A cysteine sits among leucines and lysines on a helix of the target, a putative response regulator from Methanocella, at the site where a minibinder of 86 residues is modelled. All structures and binding outcomes here come from computation, not measurement.

Target: MDRLLIVDDNIELLCLYKKMLSVQGKYDIAGMAGNGRDAVIKYKKLKKKPDLVLMDVNMPELDGISAAREIRRYDRGAKIIFVTAEQVYNSDMPPELSGASILRKPFSRAEFIGAIKQALKKRLDDDKN

Starting binder: NDYDFDGLSLAELAQILIRLVESGQALLEDAILIFFFDMEDAIKNDPKDAEVYKKFRKEFLKKYPDEKDFFDDLEKNPDKYRKLLQ

Predicted complex (target, then binder):
Amino acid sequence: MDRLLIVDDNIELLCLYKKMLSVQGKYDIAGMAGNGRDAVIKYKKLKKKPDLVLMDVNMPELDGISAAREIRRYDRGAKIIFVTAEQVYNSDMPPELSGASILRKPFSRAEFIGAIKQALKKRLDDDKN
Amino acid sequence: NDYDFDGLSLAELAQILIRLVESGQALLEDAILIFFFDMEDAIKNDPKDAEVYKKFRKEFLKKYPDEKDFFDDLEKNPDKYRKLLQ
């Protein structure tokens, strides 16, 4: 069962993510975080690393781009989807975030699950670089 | 686990979903599907939640009257939509 860390400062949106994932029965929520600093702390603290991080970009304390950079410095193989309403393009990403993907808000349940499945399936060669 | 959403009432979930739709964070039909199937489980555990659902459906359809046929089809044919969620 794939393990997800979900990160968004909108706690009600974390509820939505949990509800959408529960219907699938294929995913475990390894943790949740309400800001980028807590996301980094939780990623490092988990005894078994998450298989995927869903990371909001615009958050207090530490934004999602900065949090993802810190996670990737700790674990170069960390798989990340940025979930954002912001106009952020792959060309705007720092090099250490190569292979991270972007999911635009609002998204359908199908788009959400599809992005997760794609990110989990495709990453062996990208992880090795 | 700092975030325990299993204790939410049906009424609380409804307010969360409306706020998410109104703020552009969630799509309307996905919110309706999630609410409906959480309602099915809630009523099994507390039959009084059937009245909470009826009140909320009524208030929800004041805001989104075009969704009446979708709600009606969900109530009549829940297995059709349950398969789409899987």
């Amino acid at each position: 069962m794939d393990r997800l860390l979900i990160v968004d400062d909108n706690i009600e949106l974390l509820c939505l993510y949990k509800k959408m994932l529960s219907v699938q029965g294929k995913y475990d929520i390894a943790g949740m975080a309400g800001n980028g600093r807590d996301a980094v702390i939780k990623y490092k603290k988990l005894k078994k690393k998450p298989d995927l991080v869903l990371m909001d970009v615009n958050m207090p304390e530490l934004d999602g781009i900065s949090a993802a950079r810190e996670i990737r410095r700790y674990d170069r193989g960390a798989k990340i989807i940025f979930v954002t309403a912001e106009q952020v393009y792959n060309s705007d990403m720092p090099p250490e975030l190569s292979g991270a993907s972007i999911l635009r808000k609002p998204f359908s349940r199908a788009e959400f699950i599809g992005a997760i499945k794609q990110a989990l399936k495709k990453r062996l060669d990208d992880d090795k670089n | 686990n700092d975030y325990d959403f299993d204790g939410l009432s049906l009424a609380e979930l409804a307010q969360i979903l409306i706020r998410l739709v109104e703020s552009g964070q969630a799509l309307l039909e996905d919110a309706i599907l999630i609410f409906f199937f959480d309602m099915e489980d809630a009523i099994k555990n507390d039959p009084k939640d059937a009245e909470v659902y009826k009140k909320f459906r009524k208030e929800f359809l004041k805001k989104y009257p075009d969704e009446k046929d979708f709600f009606d089809d969900l109530e009549k044919n829940p297995d059709k939509y349950r398969k789409l969620l899987q």

The first variant makes the edit Phe5→Pro in a binder loop, where the ring lies against the target's Ile11, Leu14, Cys15, Lys18 and Met32. Is it predicted to gain or lose affinity relative to the starting design?

Result: It loses predicted affinity. Proline reaches only the target's Cys15, Lys18 and Lys19, and the binder's Tyr3 loses much of its hold, outweighing a new salt bridge from binder Asp4 to target Lys18. The large ring probably anchors the whole loop.

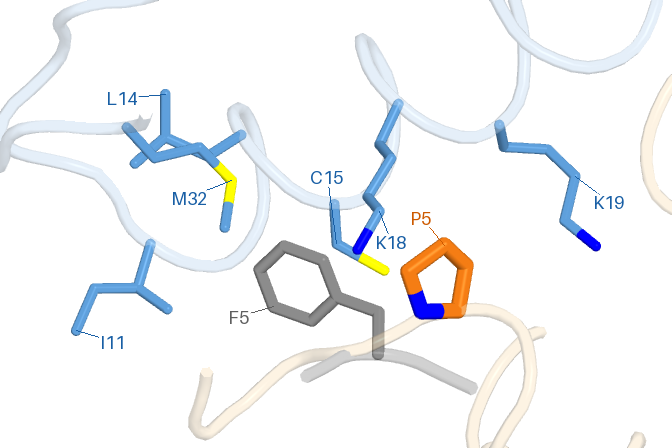
Phe5→Pro near the target's Ile11, Leu14, Cys15, Lys18 and Met32, with the old side chain gray, the new one orange and target residues blue. The close-ups each come from a single predicted structure, whose polar contacts are dashed; only those that persist from model to model count as bonds in the text.

The binder's Leu84 only grazes the target's Arg109. Is the Leu84→Lys variant expected to bind more tightly?

Result: No, predicted binding is essentially unchanged. Lys84 hydrogen-bonds to that arginine through its backbone, which needs no particular side chain.

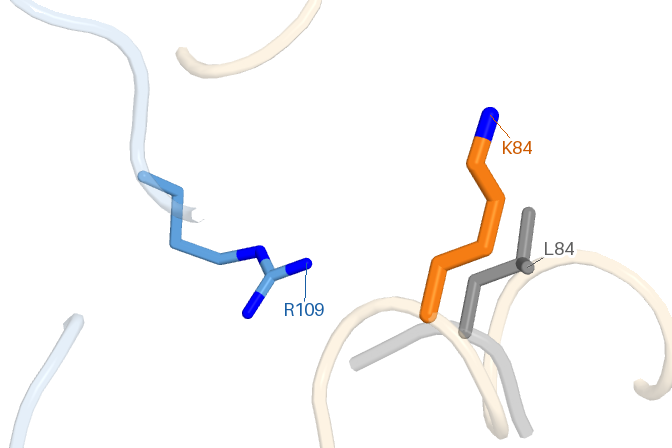
Leu84→Lys beside the target's Arg109.

The binder's Asn45 has no steady target contact, while its Leu85 rests on the target's Val23 and Arg109 and makes a backbone hydrogen bond to Gln24. Is Asn45→Lys with Leu85→Met a predicted upgrade?

Result: Yes, an upgrade, and both edits are carried forward. Met85 keeps those contacts and adds a backbone hydrogen bond to the target's Arg109, while Lys45 makes no steady contact. Flexible methionine may settle better here, though neither edit is tested alone.

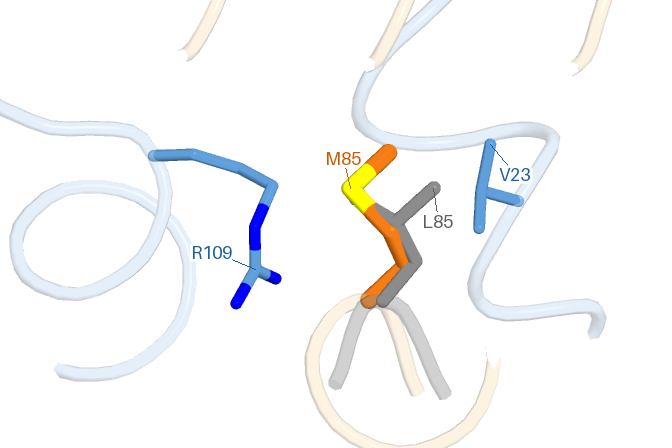
Leu85→Met with the target's Val23 and Arg109.

Besides Phe5 in its patch, the binder has Leu20 against the target's Glu12, Leu13 and Leu16, and Leu27 against the target's Phe107 and Ser108. Do Phe5→His, Leu20→Thr and Leu27→Asp make it stickier in the model?

Result: No, far less sticky. The prediction finds no reliable placement, so new contacts cannot be read. Making these hydrophobic side chains polar together probably removes too much buried greasy surface.

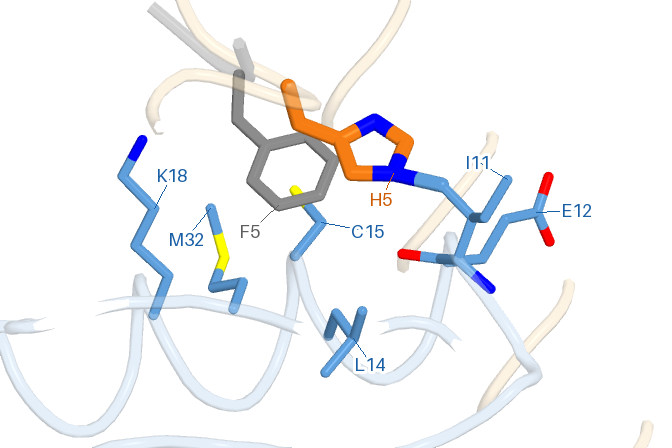
Phe5→His with the target's Ile11, Leu14, Cys15, Lys18 and Met32.

Binder Tyr3 touches the target's Ile11, Leu14 and Met32 and hydrogen-bonds to the backbone of Gly34; binder Asp6 forms a salt bridge with target Lys18. Does Tyr3→Phe with Asp6→Pro gain or lose predicted affinity?

Result: It loses a great deal. Phe3 stays on the patch but lacks the hydroxyl for the hydrogen bond, and Pro6 gives up the salt bridge. Either loss, or proline's constraint on the loop, could be responsible.

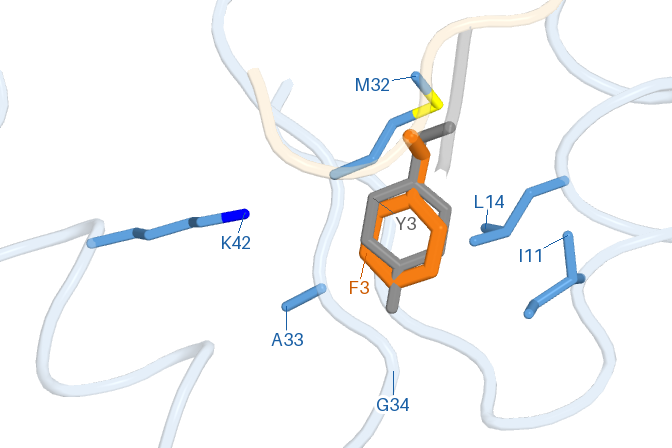
Tyr3→Phe near the target's Ile11, Leu14, Met32 and Gly34.

Asp6→Ala changes the same partner of target Lys18, and Leu13→Tyr changes a binder helix residue lying against target Lys19. Is tighter binding expected?

Result: No, predicted binding is weaker. Tyr13 adds contact with the target's Cys15, but the salt bridge goes and binder Ile34 leaves target Lys19. The lost charge pair is a plausible cause.

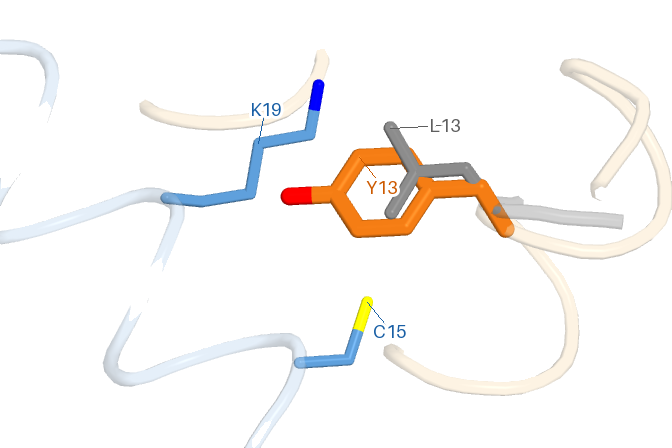
Leu13→Tyr beside the target's Cys15 and Lys19.

On the binder, Leu13 touches target Lys19, Arg19 forms a salt bridge with target Glu12, and Gln86 brushes the target's Val23, Gln24 and Lys117. Do Leu13→Val, Arg19→Asp and Gln86→Leu amount to a predicted upgrade?

Result: No, a downgrade. Val13 keeps its contact, and Leu86 rests on the target's Gln24 with a backbone hydrogen bond to Lys117. Asp19, however, puts a negative charge beside target Glu12, probably turning attraction into repulsion.

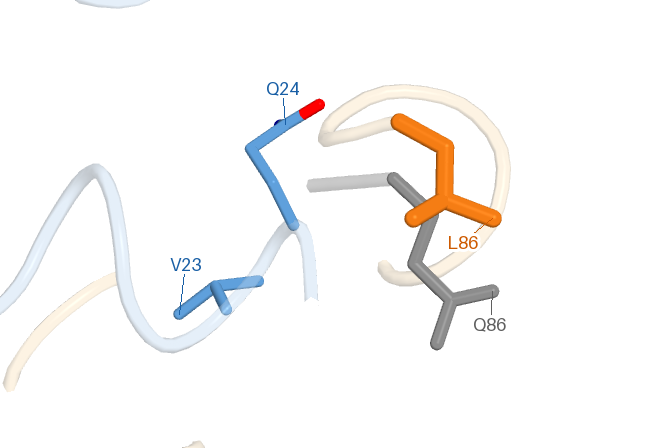
Gln86→Leu near the target's Val23 and Gln24.

Binder Asp6 pairs with target Lys18, binder Ile16 touches target Glu12, and binder Leu20 spans the target's Glu12, Leu13 and Leu16. Do Asp6→Glu, Ile16→Val and Leu20→Ala make the modelled binder stickier?

Result: No, much less sticky. Glu6 preserves the salt bridge and Val16 also meets the target's Cys15, but Ala20 falls short of both target leucines. That lost hydrophobic contact is the likeliest cost.

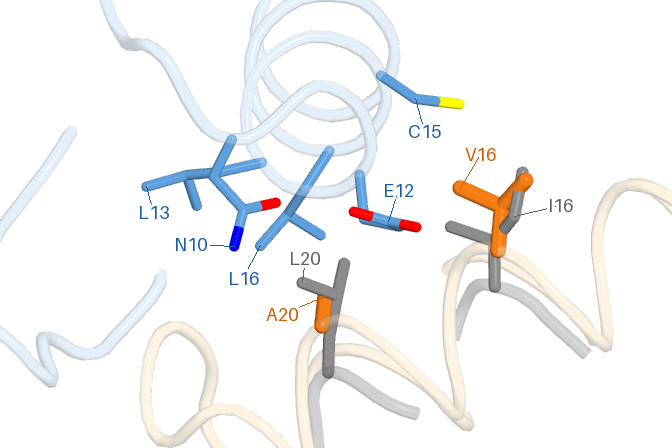
Leu20→Ala and Ile16→Val with the target's Glu12, Leu13, Cys15 and Leu16.

The binder's Met85 lies against the target's Val23 and Arg109, with backbone hydrogen bonds to Gln24 and Arg109. Does Met85→Trp gain or lose predicted affinity?

Result: Neither gain nor loss. Tryptophan keeps these contacts except the bond to target Gln24, so extra bulk seems tolerated but unrewarded.

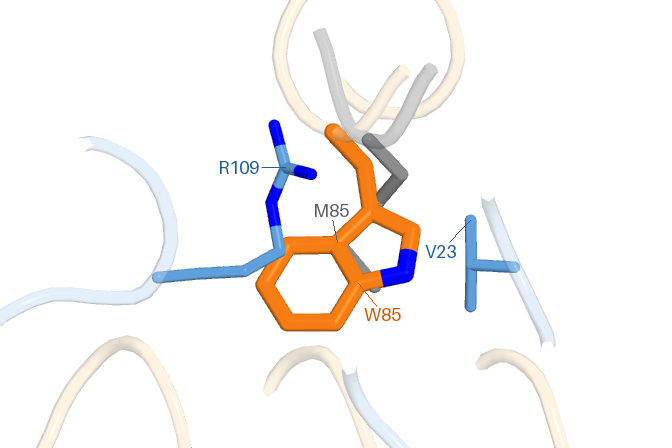
Met85→Trp with the target's Val23 and Arg109.

Tyr3→Leu replaces the binder ring bonded to target Gly34, Leu13→Ile alters a contact with target Lys19, and Gln86→Glu changes the tip that skims the target's Val23, Gln24 and Lys117. Is this variant predicted to bind more tightly?

Result: No, more weakly. Leu3 shifts to the target's Ile11, Glu12 and Cys15, abandoning Leu14, Met32 and the Gly34 bond. Ile13 loses its contact, while Glu86 gains a backbone hydrogen bond to target Gln24. Dislodging position 3 probably matters most.

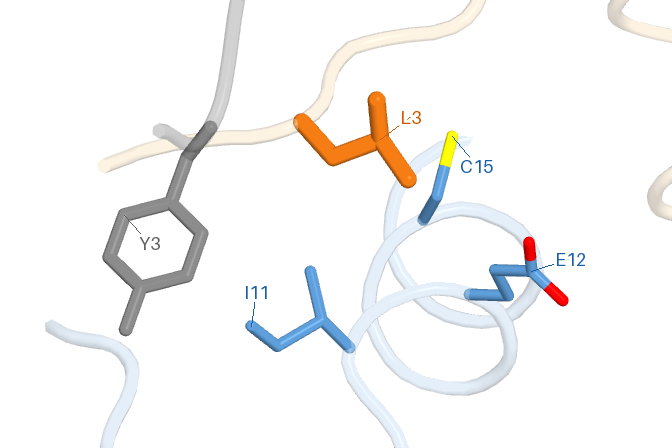
Tyr3→Leu near the target's Ile11, Glu12 and Cys15, with the old binder laid onto the new pose.

In a binder loop, Gln25 leans on the target's Leu13. Is Gln25→Leu an upgrade in the model?

Result: Yes, an upgrade, and it joins the best design so far. Leu25 only lightly touches the target's Asn10, Leu13, Leu16 and Pro106, so contacts alone do not explain the gain. A nonpolar side chain may better suit these largely greasy surroundings.

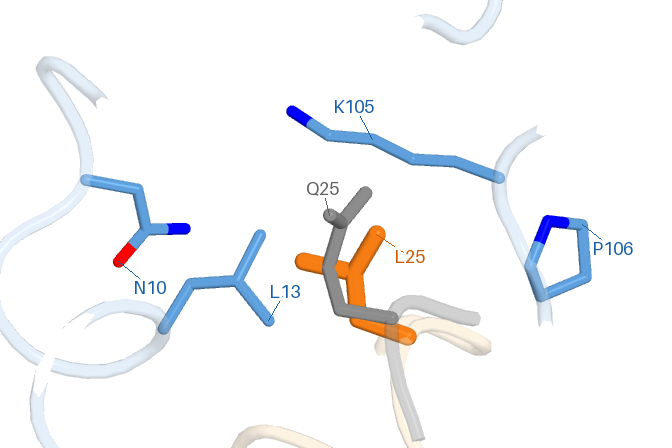
Gln25→Leu near the target's Asn10, Leu13 and Pro106.

Binder Leu17 grazes target Leu16, binder Leu27 touches target Ser108, and binder Asp38 forms a salt bridge with target Lys19. Are Leu17→Met, Leu27→Met and Asp38→Asn expected to make the binder stickier?

Result: No, less sticky. Met17 settles on the target's Leu16 and Met27 extends to its Pro106 and Phe107, but neutral Asn38 hardly meets Lys19. The missing salt bridge seems to outweigh the added contact.

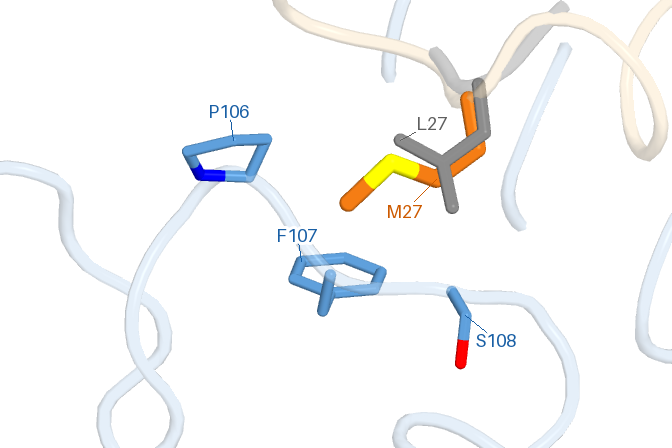
Leu27→Met with the target's Pro106, Phe107 and Ser108.

Phe5→Ile replaces the binder ring beside target Leu14 and Met32, Leu27→Asn changes a contact with target Ser108, and Asp30→Gly changes a residue hydrogen-bonded to the backbone of target Arg109. Is predicted affinity gained or lost?

Result: Lost, by a wide margin. Ile5 retains only the target's Cys15 and Met32, Asn27 touches its Phe107 and Ser108, and neither Gly30 nor binder Leu84 bonds to Arg109. Separate anchors appear to weaken together.

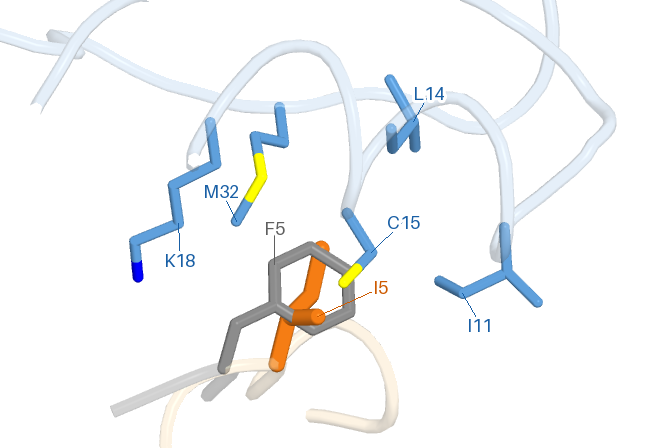
Phe5→Ile with the target's Ile11, Leu14, Cys15, Lys18 and Met32.

The binder's Leu10 makes no lasting target contact, and its Asp38 pairs with target Lys19. Does Leu10→Ile with Asp38→Asn bind more tightly in the prediction?

Result: No, binding is weaker. Ile10 stays out of contact and Asn38 again forfeits the salt bridge. This strengthens the case for a negative charge at 38, though Ile10 could have an indirect effect.

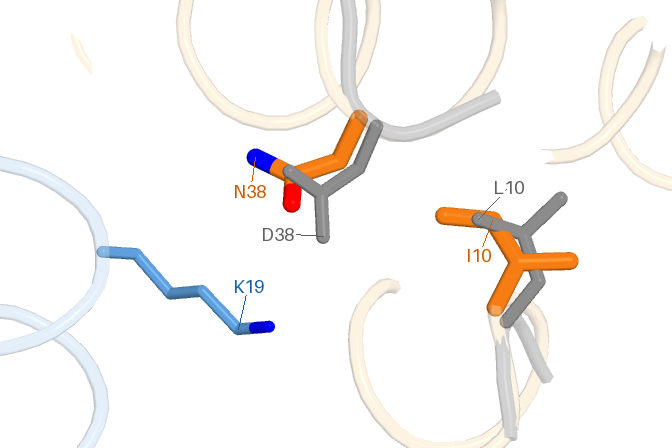
Asp38→Asn and Leu10→Ile, with the target's Lys19.

In the binder's loops, Leu8 brushes target Cys15, Gly24 brushes target Pro106, and Leu27 touches target Ser108. Do Leu8→Met, Gly24→Trp and Leu27→Tyr make a predicted upgrade?

Result: No, a large downgrade. Met8 and Tyr27 touch the same partners, and Trp24 spreads over the target's Leu13, Leu16, Tyr17, Met20 and Phe107, with a backbone hydrogen bond to the last. Binder Leu20, however, loses target Leu13. The added contacts do not explain the fall; replacing glycine may strain the loop or displace the binder.

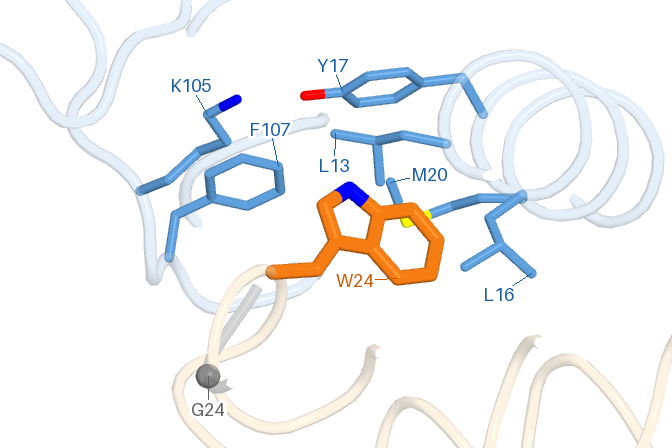
Gly24→Trp among the target's Leu13, Leu16, Tyr17, Met20 and Phe107, with the old binder laid onto the new pose.

The binder's Leu13 and Ile34 both touch target Lys19, and its Leu17 skims target Leu16. Do Leu13→Phe, Leu17→Phe and Ile34→Gln make it stickier in the model?

Result: No, about equally sticky. Both rings reach the target's Leu16, Phe13 also meets its Cys15, and Gln34 hydrogen-bonds to its Arg109. These positions seem accommodating, or gains and costs cancel.

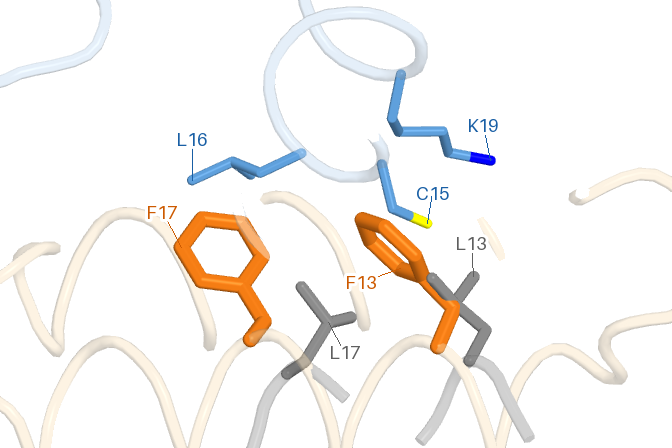
Leu13→Phe and Leu17→Phe with the target's Cys15, Leu16 and Lys19.

The binder's Leu28 and Ile43 have no steady target contact, and its Leu84 makes a backbone hydrogen bond to target Arg109. Do Leu28→Pro, Ile43→Ala and Leu84→Met gain or lose predicted affinity?

Result: They gain affinity, and all are carried forward. The edited positions contact the target as before, and small gains and losses elsewhere offer no clear explanation. The benefit may lie in the binder's own shape.

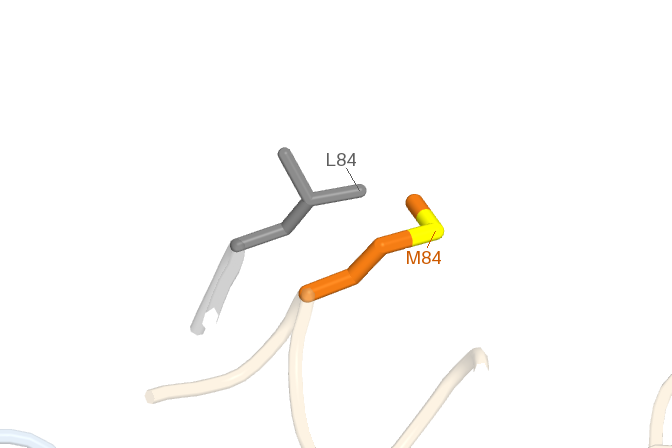
Leu84→Met, with no target residue close enough to be drawn.

Leu17→Met, Leu27→Met and Asp38→Asn return on this updated binder, where Leu17 has no steady contact, Leu27 lies along the target's Pro106, Phe107 and Ser108, and Asp38 pairs with target Lys19. Is binding predicted to be tighter than in the best design so far?

Result: No, it is weaker. Met17 reaches target Leu16, Met27 keeps the same partners, and Asn38 hydrogen-bonds to target Lys19, probably a poor substitute for a charge pair. Binder Asp6 also loses its salt bridge.

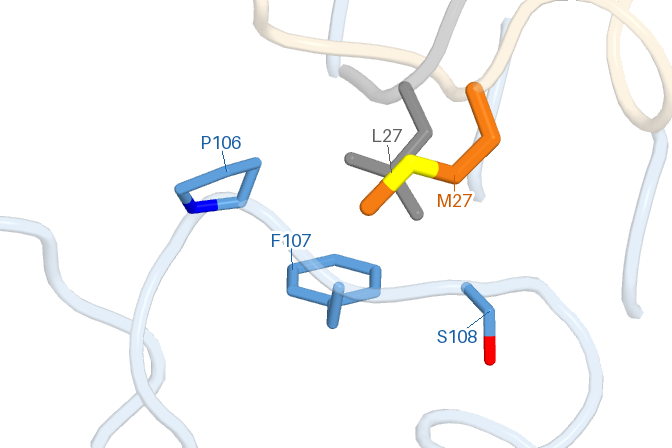
Leu27→Met beside the target's Pro106, Phe107 and Ser108.

The overall best design carries Gln25→Leu, Leu28→Pro, Ile43→Ala, Asn45→Lys, Leu84→Met and Leu85→Met. It is predicted to bind far better than the start, with a confidently modelled interface.

Final binder: NDYDFDGLSLAELAQILIRLVESGLALPEDAILIFFFDMEDAAKKDPKDAEVYKKFRKEFLKKYPDEKDFFDDLEKNPDKYRKMMQ

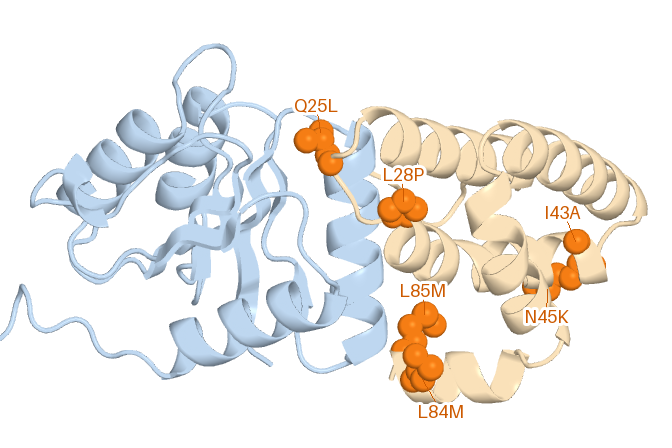
The whole final complex, with the target pale blue, the binder pale orange and side chains that differ from the start as orange spheres.

What does this target want from a binder? The predictions favor aromatic rings over its Ile11, Leu14 and Met32: phenylalanine at binder position 5, and at 3 a tyrosine that can bond to target Gly34. They favor leucines at binder positions 20 and 25 near target Leu13, and at 27 along target Pro106 to Ser108. Around these, they favor complementary charges, with binder Asp6 facing target Lys18, binder Arg19 facing target Glu12, and binder Asp38 facing target Lys19. Binder Asp30 and the backbones of Met84 and Met85 hold target Arg109.

Since most edits came in groups, much of this is inference, with the clearest evidence at binder positions 5 and 25. The predictions argue against shrinking the hydrophobic anchors or making them polar, neutralizing or reversing the paired charges, and putting bulk at binder Gly24 merely to add contact.